Antibody mutations against a Paracoccus RNA polymerase alpha domain protein

The target is a Paracoccus protein containing a DNA-directed RNA polymerase subunit alpha C-terminal domain. Its site is a patch of helices and connecting loops, and the binder is an antibody Fv. All structures and binding outcomes here come from computation, and none is measured.

Target sequence: MTGPQDPAASPPQTDDQTAPVRADGGRIRSDAMAQAMQQFVQAGAYHRVAVKHLVLSARAREGLIRLGVENLQQLVDASDADLAREHLLDADSIAEIRAEQRRILPV

Starting antibody: VH: EVQLVESGGSVVQPGRALRLSCAASGITFSGPRMYWVRQAPGKGLEWLGVILPNLDLKYYADSVKGRFTISRDNSKNTLYLQMNSLRIEDTAVYYCAKRLFLDVRRNRYMLVWGQGTTVTVSS VL: QSVLTQPRSVSGSPGQSVTISCTGTSSAVGGFNSVSWYQQHPGKAPKFMIYDVSKRASGVPDRFSGSKSGNTASLIISGLQAEDEADYYCSSDGSYFRLVFGGGTQLTVL

Predicted structure:
């Protein structure tokens, strides 16, 4: 085991155009989260796709938290009527949630 | 009360097709996750497939993929299983099942089963 | 493909307790989650008993309980009664909303 050869061990050959973490720190973490979520979606592990990582307004996100909907599997299982039991989730919020759901899950 | 009733099971020859129905009552049919499951004589339960609230999203077991098709008609509150190219090993009792939330906030739900319909494939 | 392993049979005497195990194969992606248990008497449809590892379905006596440690879930039946003689199946949610069943365990009450 050689300490410095890491992963990031970037031999001279990488064709990755982006700078190291410092320049793109937030974006790199954002990209890593998007890649992890996409990998879970592609493998069908929807219970591992957390609601907090979905692109939702604060109102929609808070409504799902109050309902205890924590992952994509729970979200798909919940009907619009189930979601509407939470007062924060009006018709516009539910439409927003279903649009994000459709964006992530192939139709 | 929620009930599921399967029908359409019969005795058929190998290579033939058969369509099973699963009629739901006591609920609105708005988008619940539904399954088909079978049980061959003296054997365990075998999951066959699922249809999700979005009708474009369906998944099948490898044993039936390409031969069986799940569909549903929301206006009739009915789930279907179209079985093509039937084989002797498809002989089984066929069940439909439905996942139904009782209370989302407490993540309480039930899985409602039908009583089954028997398909016998023999020459 | 995920496989859930159950003992083929277990037995117990009235009043005793038995445990039926259900062991999933490890999977970095799918995992072993949302375990449910079903009871099936001969000629009958399966009956939903336990879900989400340890929650009892409506109408199920509290002598039925469930637990999980690592990749092994357990159905515990205490105070065995003759009517508990049945086949018991576990299930887990798999990838793509699949439902994975164990092979079943025949419980005999002696």
């Amino acid at each position: 085991m050689t300490g410095p050869q890491d992963p990031a061990a970037s031999p001279p050959q990488t064709d990755d155009q982006t700078a190291p973490v410092r320049a793109d720190g937030g974006r790199i973490r954002s990209d890593a989260m998007a890649q992890a979520m996409q990998q879970f979606v592609q493998a069908g592990a929807y219970h591992r796709v957390a609601v907090k990582h979905l692109v939702l307004s604060a109102r929609a996100r808070e409504g799902l938290i109050r309902l205890g909907v924590e992952n994509l599997q729970q979200l798909v299982d919940a009907s619009d009527a189930d979601l509407a039991r939470e007062h924060l989730l009006d018709a516009d919020s539910i439409a927003e949630i279903r649009a994000e759901q459709r964006r992530i899950l192939p139709v | 009360e929620v009930q599921l009733v399967e029908s359409g099971g019969s005795v058929v020859q190998p290579g033939r097709a058969l369509r099973l129905s699963c009629a739901a009552s006591g609920i609105t049919f708005s988008g619940p996750r539904m399954y088909w499951v079978r049980q061959a004589p003296g054997k365990g339960l075998e999951w066959l497939g699922v249809i999700l609230p979005n009708l474009d999203l369906k998944y099948y077991a490898d044993s039936v993929k390409g031969r069986f098709t799940i569909s549903r008609d929301n206006s009739k509150n009915t789930l279907y299983l179209q079985m093509n190219s039937l084989r002797i090993e498809d002989t089984a009792v066929y069940y439909c099942a439905k996942r139904l939330f009782l209370d989302v906030r407490r993540n309480r739900y039930m899985l409602v089963w039908g009583q089954g319909t028997t398909v016998t494939v023999s020459s | 493909q995920s496989v859930l392993t159950q003992p083929r049979s277990v037995s117990g005497s009235p009043g005793q307790s038995v445990t039926i195990s259900c062991t999933g194969t490890s999977s970095a992606v799918g995992g072993f989650n949302s375990v449910s248990w079903y009871q099936q008497h001969p000629g009958k449809a399966p009956k939903f008993m336990i879900y989400d590892v340890s929650k009892r379905a409506s109408g199920v006596p509290d002598r039925f309980s469930g637990s999980k440690s690592g990749n092994t879930a357990s159905l515990i039946i205490s105070g065995l009664q003759a009517e508990d003689e049945a086949d018991y199946y576990c299930s887990s949610d798999g990838s793509y909303f699949r439902l994975v069943f164990g092979g079943g365990t025949q419980l005999t009450v002696l």

Antibody residues are marked HC (heavy chain) or LC (light chain), and unmarked residues belong to the target. Numbering runs sequentially along each chain. Each candidate is compared with the parent, the best design so far.

The model suggests that HC R105V + LC N33T leaves affinity far lower than before. In the parent, HC Arg105 in CDR-H3 rests on Leu67, hydrogen-bonds to the Arg85 backbone and forms a salt bridge with Glu86, while LC Asn33 in CDR-L1 lies against His47. The candidate has no reliable placement. Valine lacks arginine's reach and charge, though either mutation could be responsible.

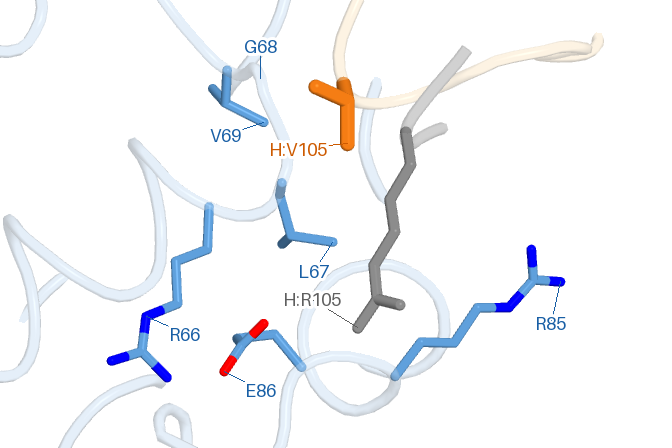
HC R105V overlaid on the parent's pose near Leu67, Arg85 and Glu86, with the old side chain gray, the new one orange and target residues blue. Here and below, any dashes link polar atoms that lie close in one sampled model; the description keeps to bonds found in a majority of the models.

Note: LC V29L is expected to weaken the complex. LC Val29 in CDR-L1 sits against Ala43. Leucine keeps no consistent contact, and the neighboring LC Ala28 loses its backbone hydrogen bond to Arg48. The longer side chain probably seats the loop less well.

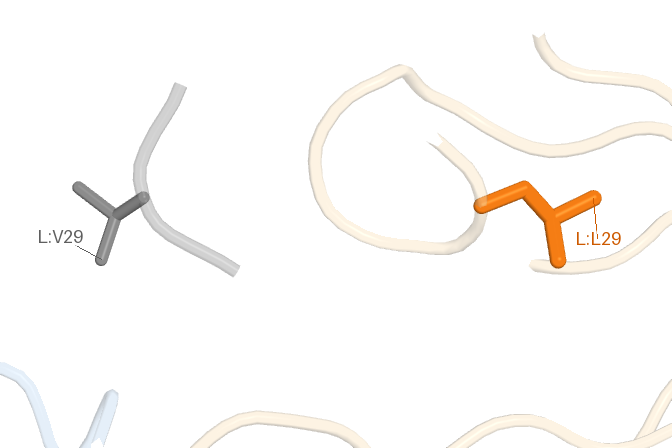
LC V29L, with no target residue near enough to be drawn.

Next is LC D93N + S95Y, in CDR-L3. It hurts predicted binding. The hydrogen bond from LC Asp93 to Gln73 fades to a glancing contact with asparagine. LC Tyr95 extends serine's contact with Gly44 to Ala45 and His47, but LC Val29 and LC Asn33 lose their hold on Ala43 and His47. The ring may gain its surface at the expense of CDR-L1.

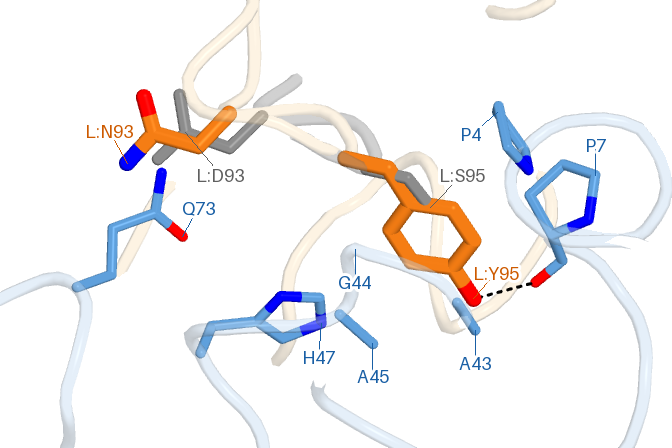
LC D93N + S95Y with Gly44, Ala45, His47 and Gln73.

With LC Y96V, modelled affinity falls far below the parent's. LC Tyr96 in CDR-L3 lies across Ala43, Gly44 and Tyr46, hydrogen-bonds to the Gln42 backbone and pairs backbone to backbone with Gly44. With valine, the model cannot settle on a pose. A short, branched side chain with no polar tip likely cannot span this stretch.

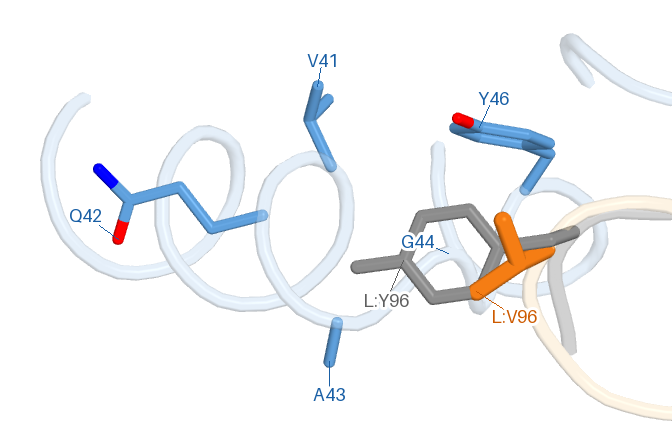
LC Y96V overlaid on the parent's pose beside Gln42, Ala43, Gly44 and Tyr46.

HC D56N + LC F97V is expected to weaken the complex greatly. HC Asp56 in CDR-H2 has no lasting target contact, whereas LC Phe97 in CDR-L3 nestles among Tyr46, Gln73 and Val76. No dependable pose emerges. Loss of the ring's packing is the likelier cause, but the pair does not isolate it.

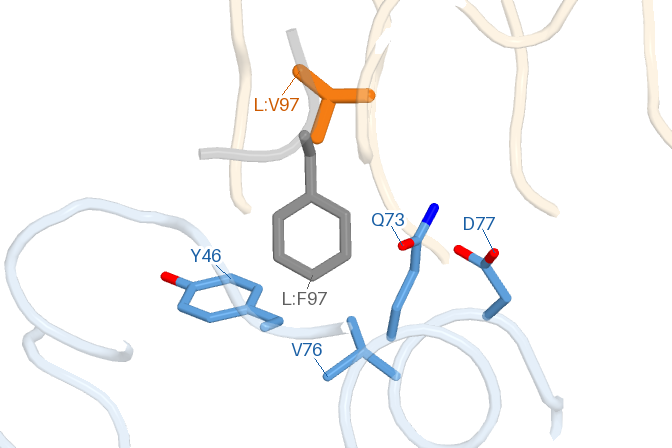
LC F97V among Tyr46, Gln73, Val76 and Asp77.

Consider HC R33K + N107Q. It badly hurts predicted binding. HC Arg33 in CDR-H1 forms a salt bridge with Asp77, and HC Asn107 in CDR-H3 only brushes Gln74. Both mutations are conservative, yet the candidate's placement is uncertain. Lysine keeps the charge but lacks the flat guanidinium group that pairs well with a carboxylate, which may matter here.

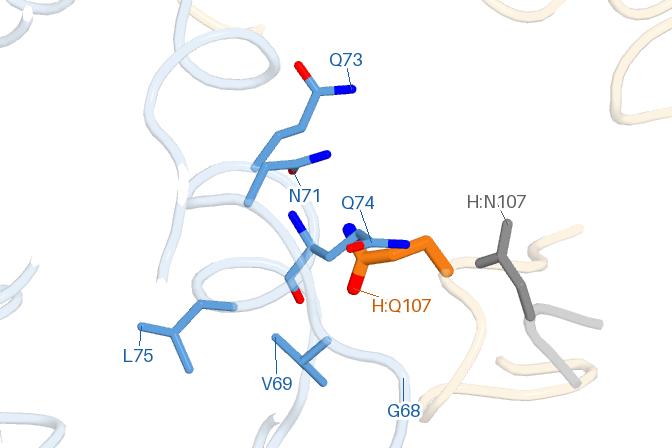
HC N107Q overlaid on the parent's pose near Asn71, Gln73 and Gln74.

The model suggests that HC P32G leaves affinity higher than before. HC Pro32 in CDR-H1 has no persistent contact, and glycine just grazes Asp77. The LC Ala28 bond to Arg48 and the LC Asn33 contact with His47 are lost, so contacts alone do not explain the gain. Removing proline frees the backbone and restores an amide hydrogen, perhaps easing the loop's approach. This candidate becomes the parent.

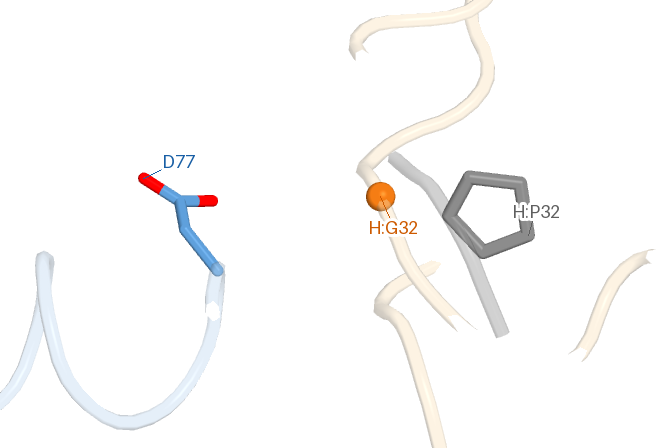
HC P32G beside Asp77.

Note: LC Y96F + F97Y is expected to leave the complex much weaker. The pair moves a hydroxyl one position along CDR-L3. LC Phe96 keeps none of tyrosine's contacts from Gln42 to Tyr46, and LC Tyr97 leaves Tyr46, Gln73 and Val76 to skim Asp77. The antibody shifts, breaking the bonds of HC Arg105 to Arg66 and Glu86 and of LC Asp93 to Gln73. The two rings do not appear interchangeable.

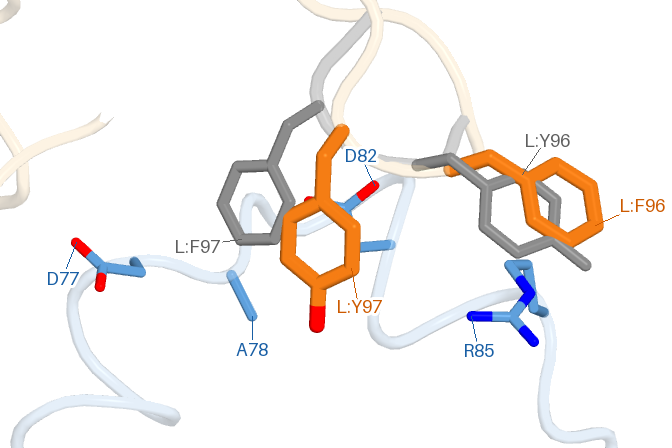
LC Y96F + F97Y in the candidate's pose, with Asp77, Ala78, Asp82 and Arg85.

Now take HC M34V + F101L. It helps predicted binding. HC position 34 in CDR-H1 makes no regular contact before or after. In CDR-H3, HC Phe101 covers Asp77, Ala78 and Asp82, while leucine packs only against Ala78. The antibody repositions, bringing HC Asn54 onto Arg98 and HC Leu55 onto Arg98 and Gln101. HC Arg105 gives up Leu67 and Glu86, and LC Phe97 leaves Gln73. The new CDR-H2 surface plausibly outweighs these losses, though neither mutation can be credited alone. Both are carried forward.

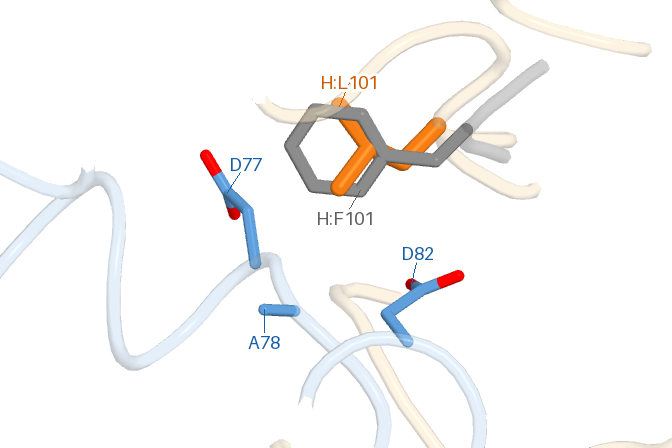
HC F101L with Asp77, Ala78 and Asp82.

HC G32D + N107R leaves modelled affinity far lower. HC Gly32 lightly touches Val76 and Asp77, and aspartate there puts a negative charge close to Asp77. HC Arg107 only brushes Gln74, as asparagine does. In the altered pose, HC Pro53 reaches Asp77 and LC Phe97 regains Gln73, but HC Leu55, HC Leu57 and HC Tyr59 lose Arg98, Leu105 and Pro106, respectively. Charge repulsion is a reasonable suspect.

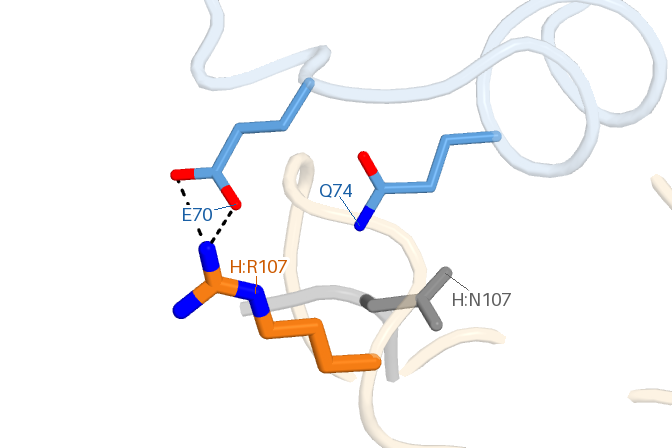
HC N107R near Glu70 and Gln74.

HC N54S + L57I, in CDR-H2, is expected to strengthen the complex. HC Ser54 stays against Arg98 without asparagine's backbone hydrogen bond to Arg102, and HC Ile57 keeps leucine's hydrophobic contact with Leu105. The gains lie elsewhere: HC Gly32 pairs backbone to backbone with Asp77, and the LC Phe97 backbone bonds to Tyr46. The reshaped loop may let the antibody settle more closely. This candidate is the new parent.

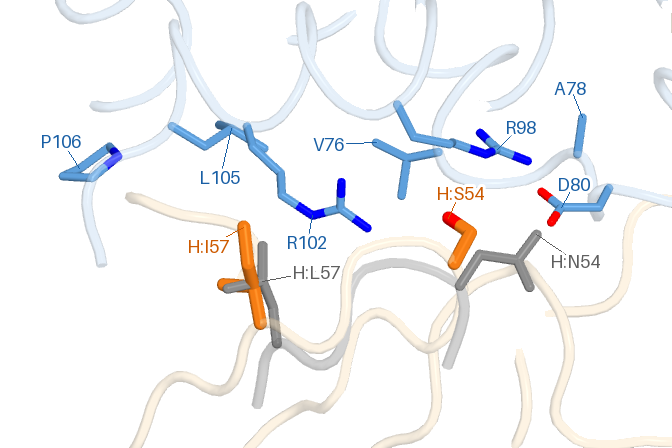
HC N54S + L57I with Arg98, Arg102, Leu105 and Pro106.

Turn to LC G30L + N33Y, in CDR-L1. It sharply hurts predicted binding. LC Gly30 skims Ala43, Ala45 and His47, while leucine holds no contact. LC Tyr33 still packs against His47 but lacks asparagine's hydrogen bond to it. The pose moves and LC Phe32 picks up Phe40, His47 and Arg48, but HC Leu101 leaves Asp77 and LC Phe97 loses its bond to Tyr46. The added bulk may pull the antibody away from its central contacts.

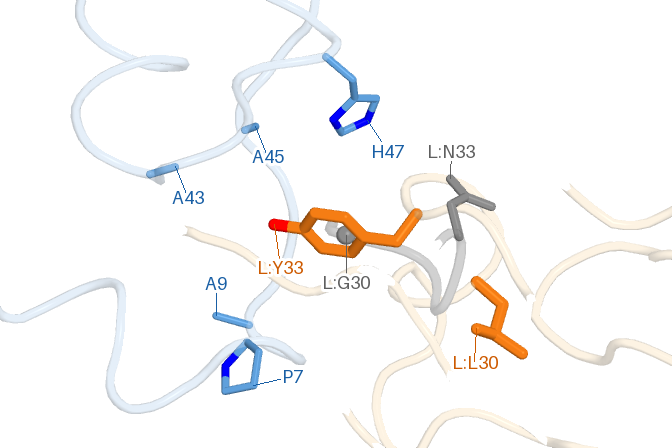
LC G30L + N33Y near Ala43, Ala45 and His47.

The model suggests that HC M110E + LC Y96K leaves affinity about where it was. HC position 110 in CDR-H3 stays off the target. In this parent, LC Tyr96 touches Val41, Gln42 and Pro106 and hydrogen-bonds to Gln42. Lysine keeps Pro106, bonds to the Val107 backbone and uses its own backbone to bond to Tyr46, while HC Ser54 gains a bond to Arg98. A long side chain with a polar tip seems able to replace the ring in this pose. The parent is retained.

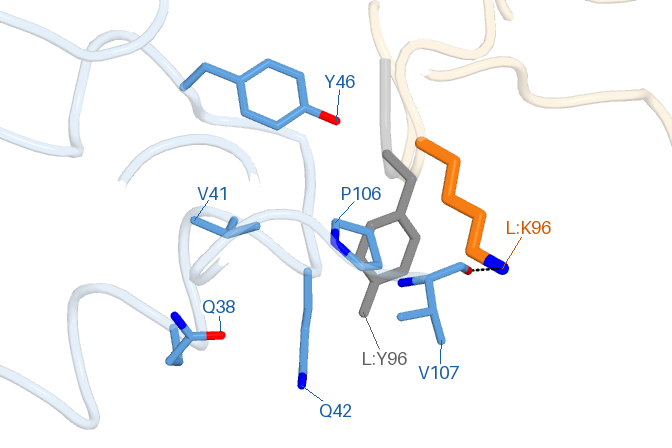
LC Y96K with Val41, Gln42, Tyr46, Pro106 and Val107.

Note: HC L101I + Y109R, in CDR-H3, is expected to weaken the complex. HC Ile101 keeps Asp77 but loses leucine's contact with Ala78. HC Tyr109 lies against Asp77, which arginine hardly reaches despite its opposite charge. The antibody shifts, gaining contacts with Gly44, Gln73 and Val76 but losing Arg98, Pro106 and the salt bridge from HC Arg99 to Asp77. Extra positive charge apparently does not make up for disturbed packing.

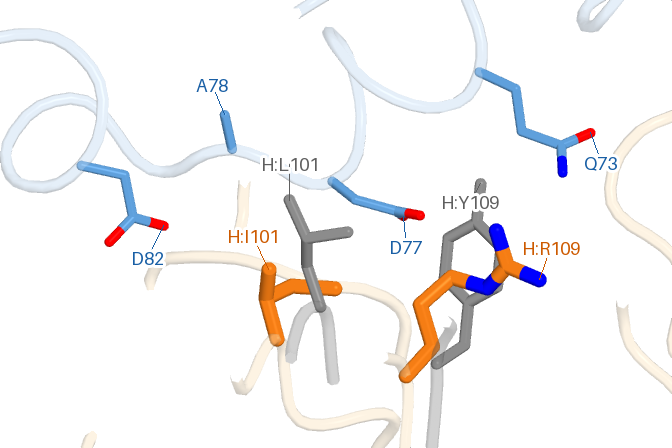
HC L101I + Y109R with Gln73, Asp77, Ala78 and Asp82.

Consider HC R33L + L52A. It hurts predicted binding. HC Leu33 trades arginine's salt bridge with Asp77 for packing against Val76, while HC Ala52 in CDR-H2 keeps only a trace of leucine's contact with Val76. The pose changes, adding contacts at Gln42, Gly44 and Asp82, but HC Ser54 leaves Arg98 and LC Phe97 loses its bond to Tyr46. Val76 stays covered, so the missing charge pair may be the greater cost.

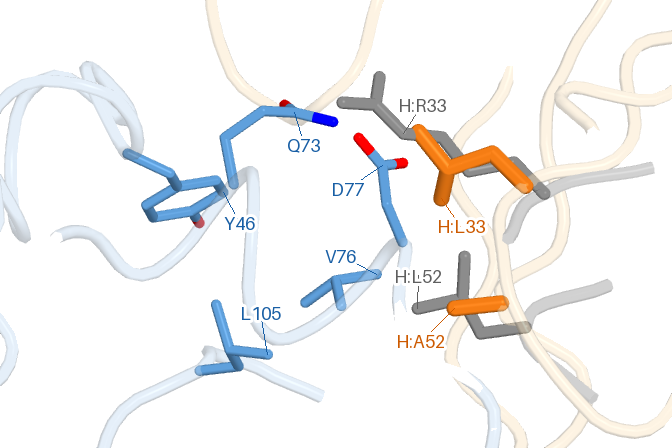
HC R33L + L52A with Tyr46, Val76, Asp77 and Leu105.

The best design overall carries HC P32G + M34V + N54S + L57I + F101L and the original LC. Its predicted binding is far better than the starting antibody's, and its interface is modelled with confidence.

Final antibody: VH: EVQLVESGGSVVQPGRALRLSCAASGITFSGGRVYWVRQAPGKGLEWLGVILPSLDIKYYADSVKGRFTISRDNSKNTLYLQMNSLRIEDTAVYYCAKRLLLDVRRNRYMLVWGQGTTVTVSS VL: QSVLTQPRSVSGSPGQSVTISCTGTSSAVGGFNSVSWYQQHPGKAPKFMIYDVSKRASGVPDRFSGSKSGNTASLIISGLQAEDEADYYCSSDGSYFRLVFGGGTQLTVL

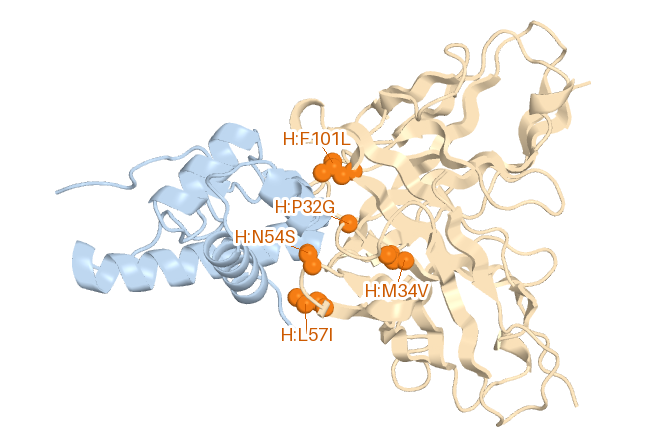
The final complex, with the target pale blue, the antibody pale orange and side chains that differ from the start as orange spheres.

The predictions favor an interface centered on Val76 and Asp77. Asp77 takes salt bridges from HC Arg33 and HC Arg99 and packing from HC Leu101 and HC Tyr109, while HC Gly32 bonds to the backbone of both central residues. Hydrophobic HC Leu52 and LC Phe97 cover Val76, with the ring also reaching Tyr46 and Leu105. In CDR-H2, small HC Ser54 and aliphatic HC Leu55 and HC Ile57 follow the stretch from Arg98 to Leu105, and HC Tyr59 bonds to Pro106. On the other flank, the predictions favor compact LC Val29 at Ala43, hydrogen-bonding LC Asn33 at His47, and a long, polar-tipped side chain at LC position 96.

The clearest changes to avoid are leucine at LC position 29 and valine at LC position 96, each tested alone. Paired mutations also argue, less directly, against negative charge beside Asp77, replacing HC Arg33 or LC Phe97, and adding bulk to CDR-L1.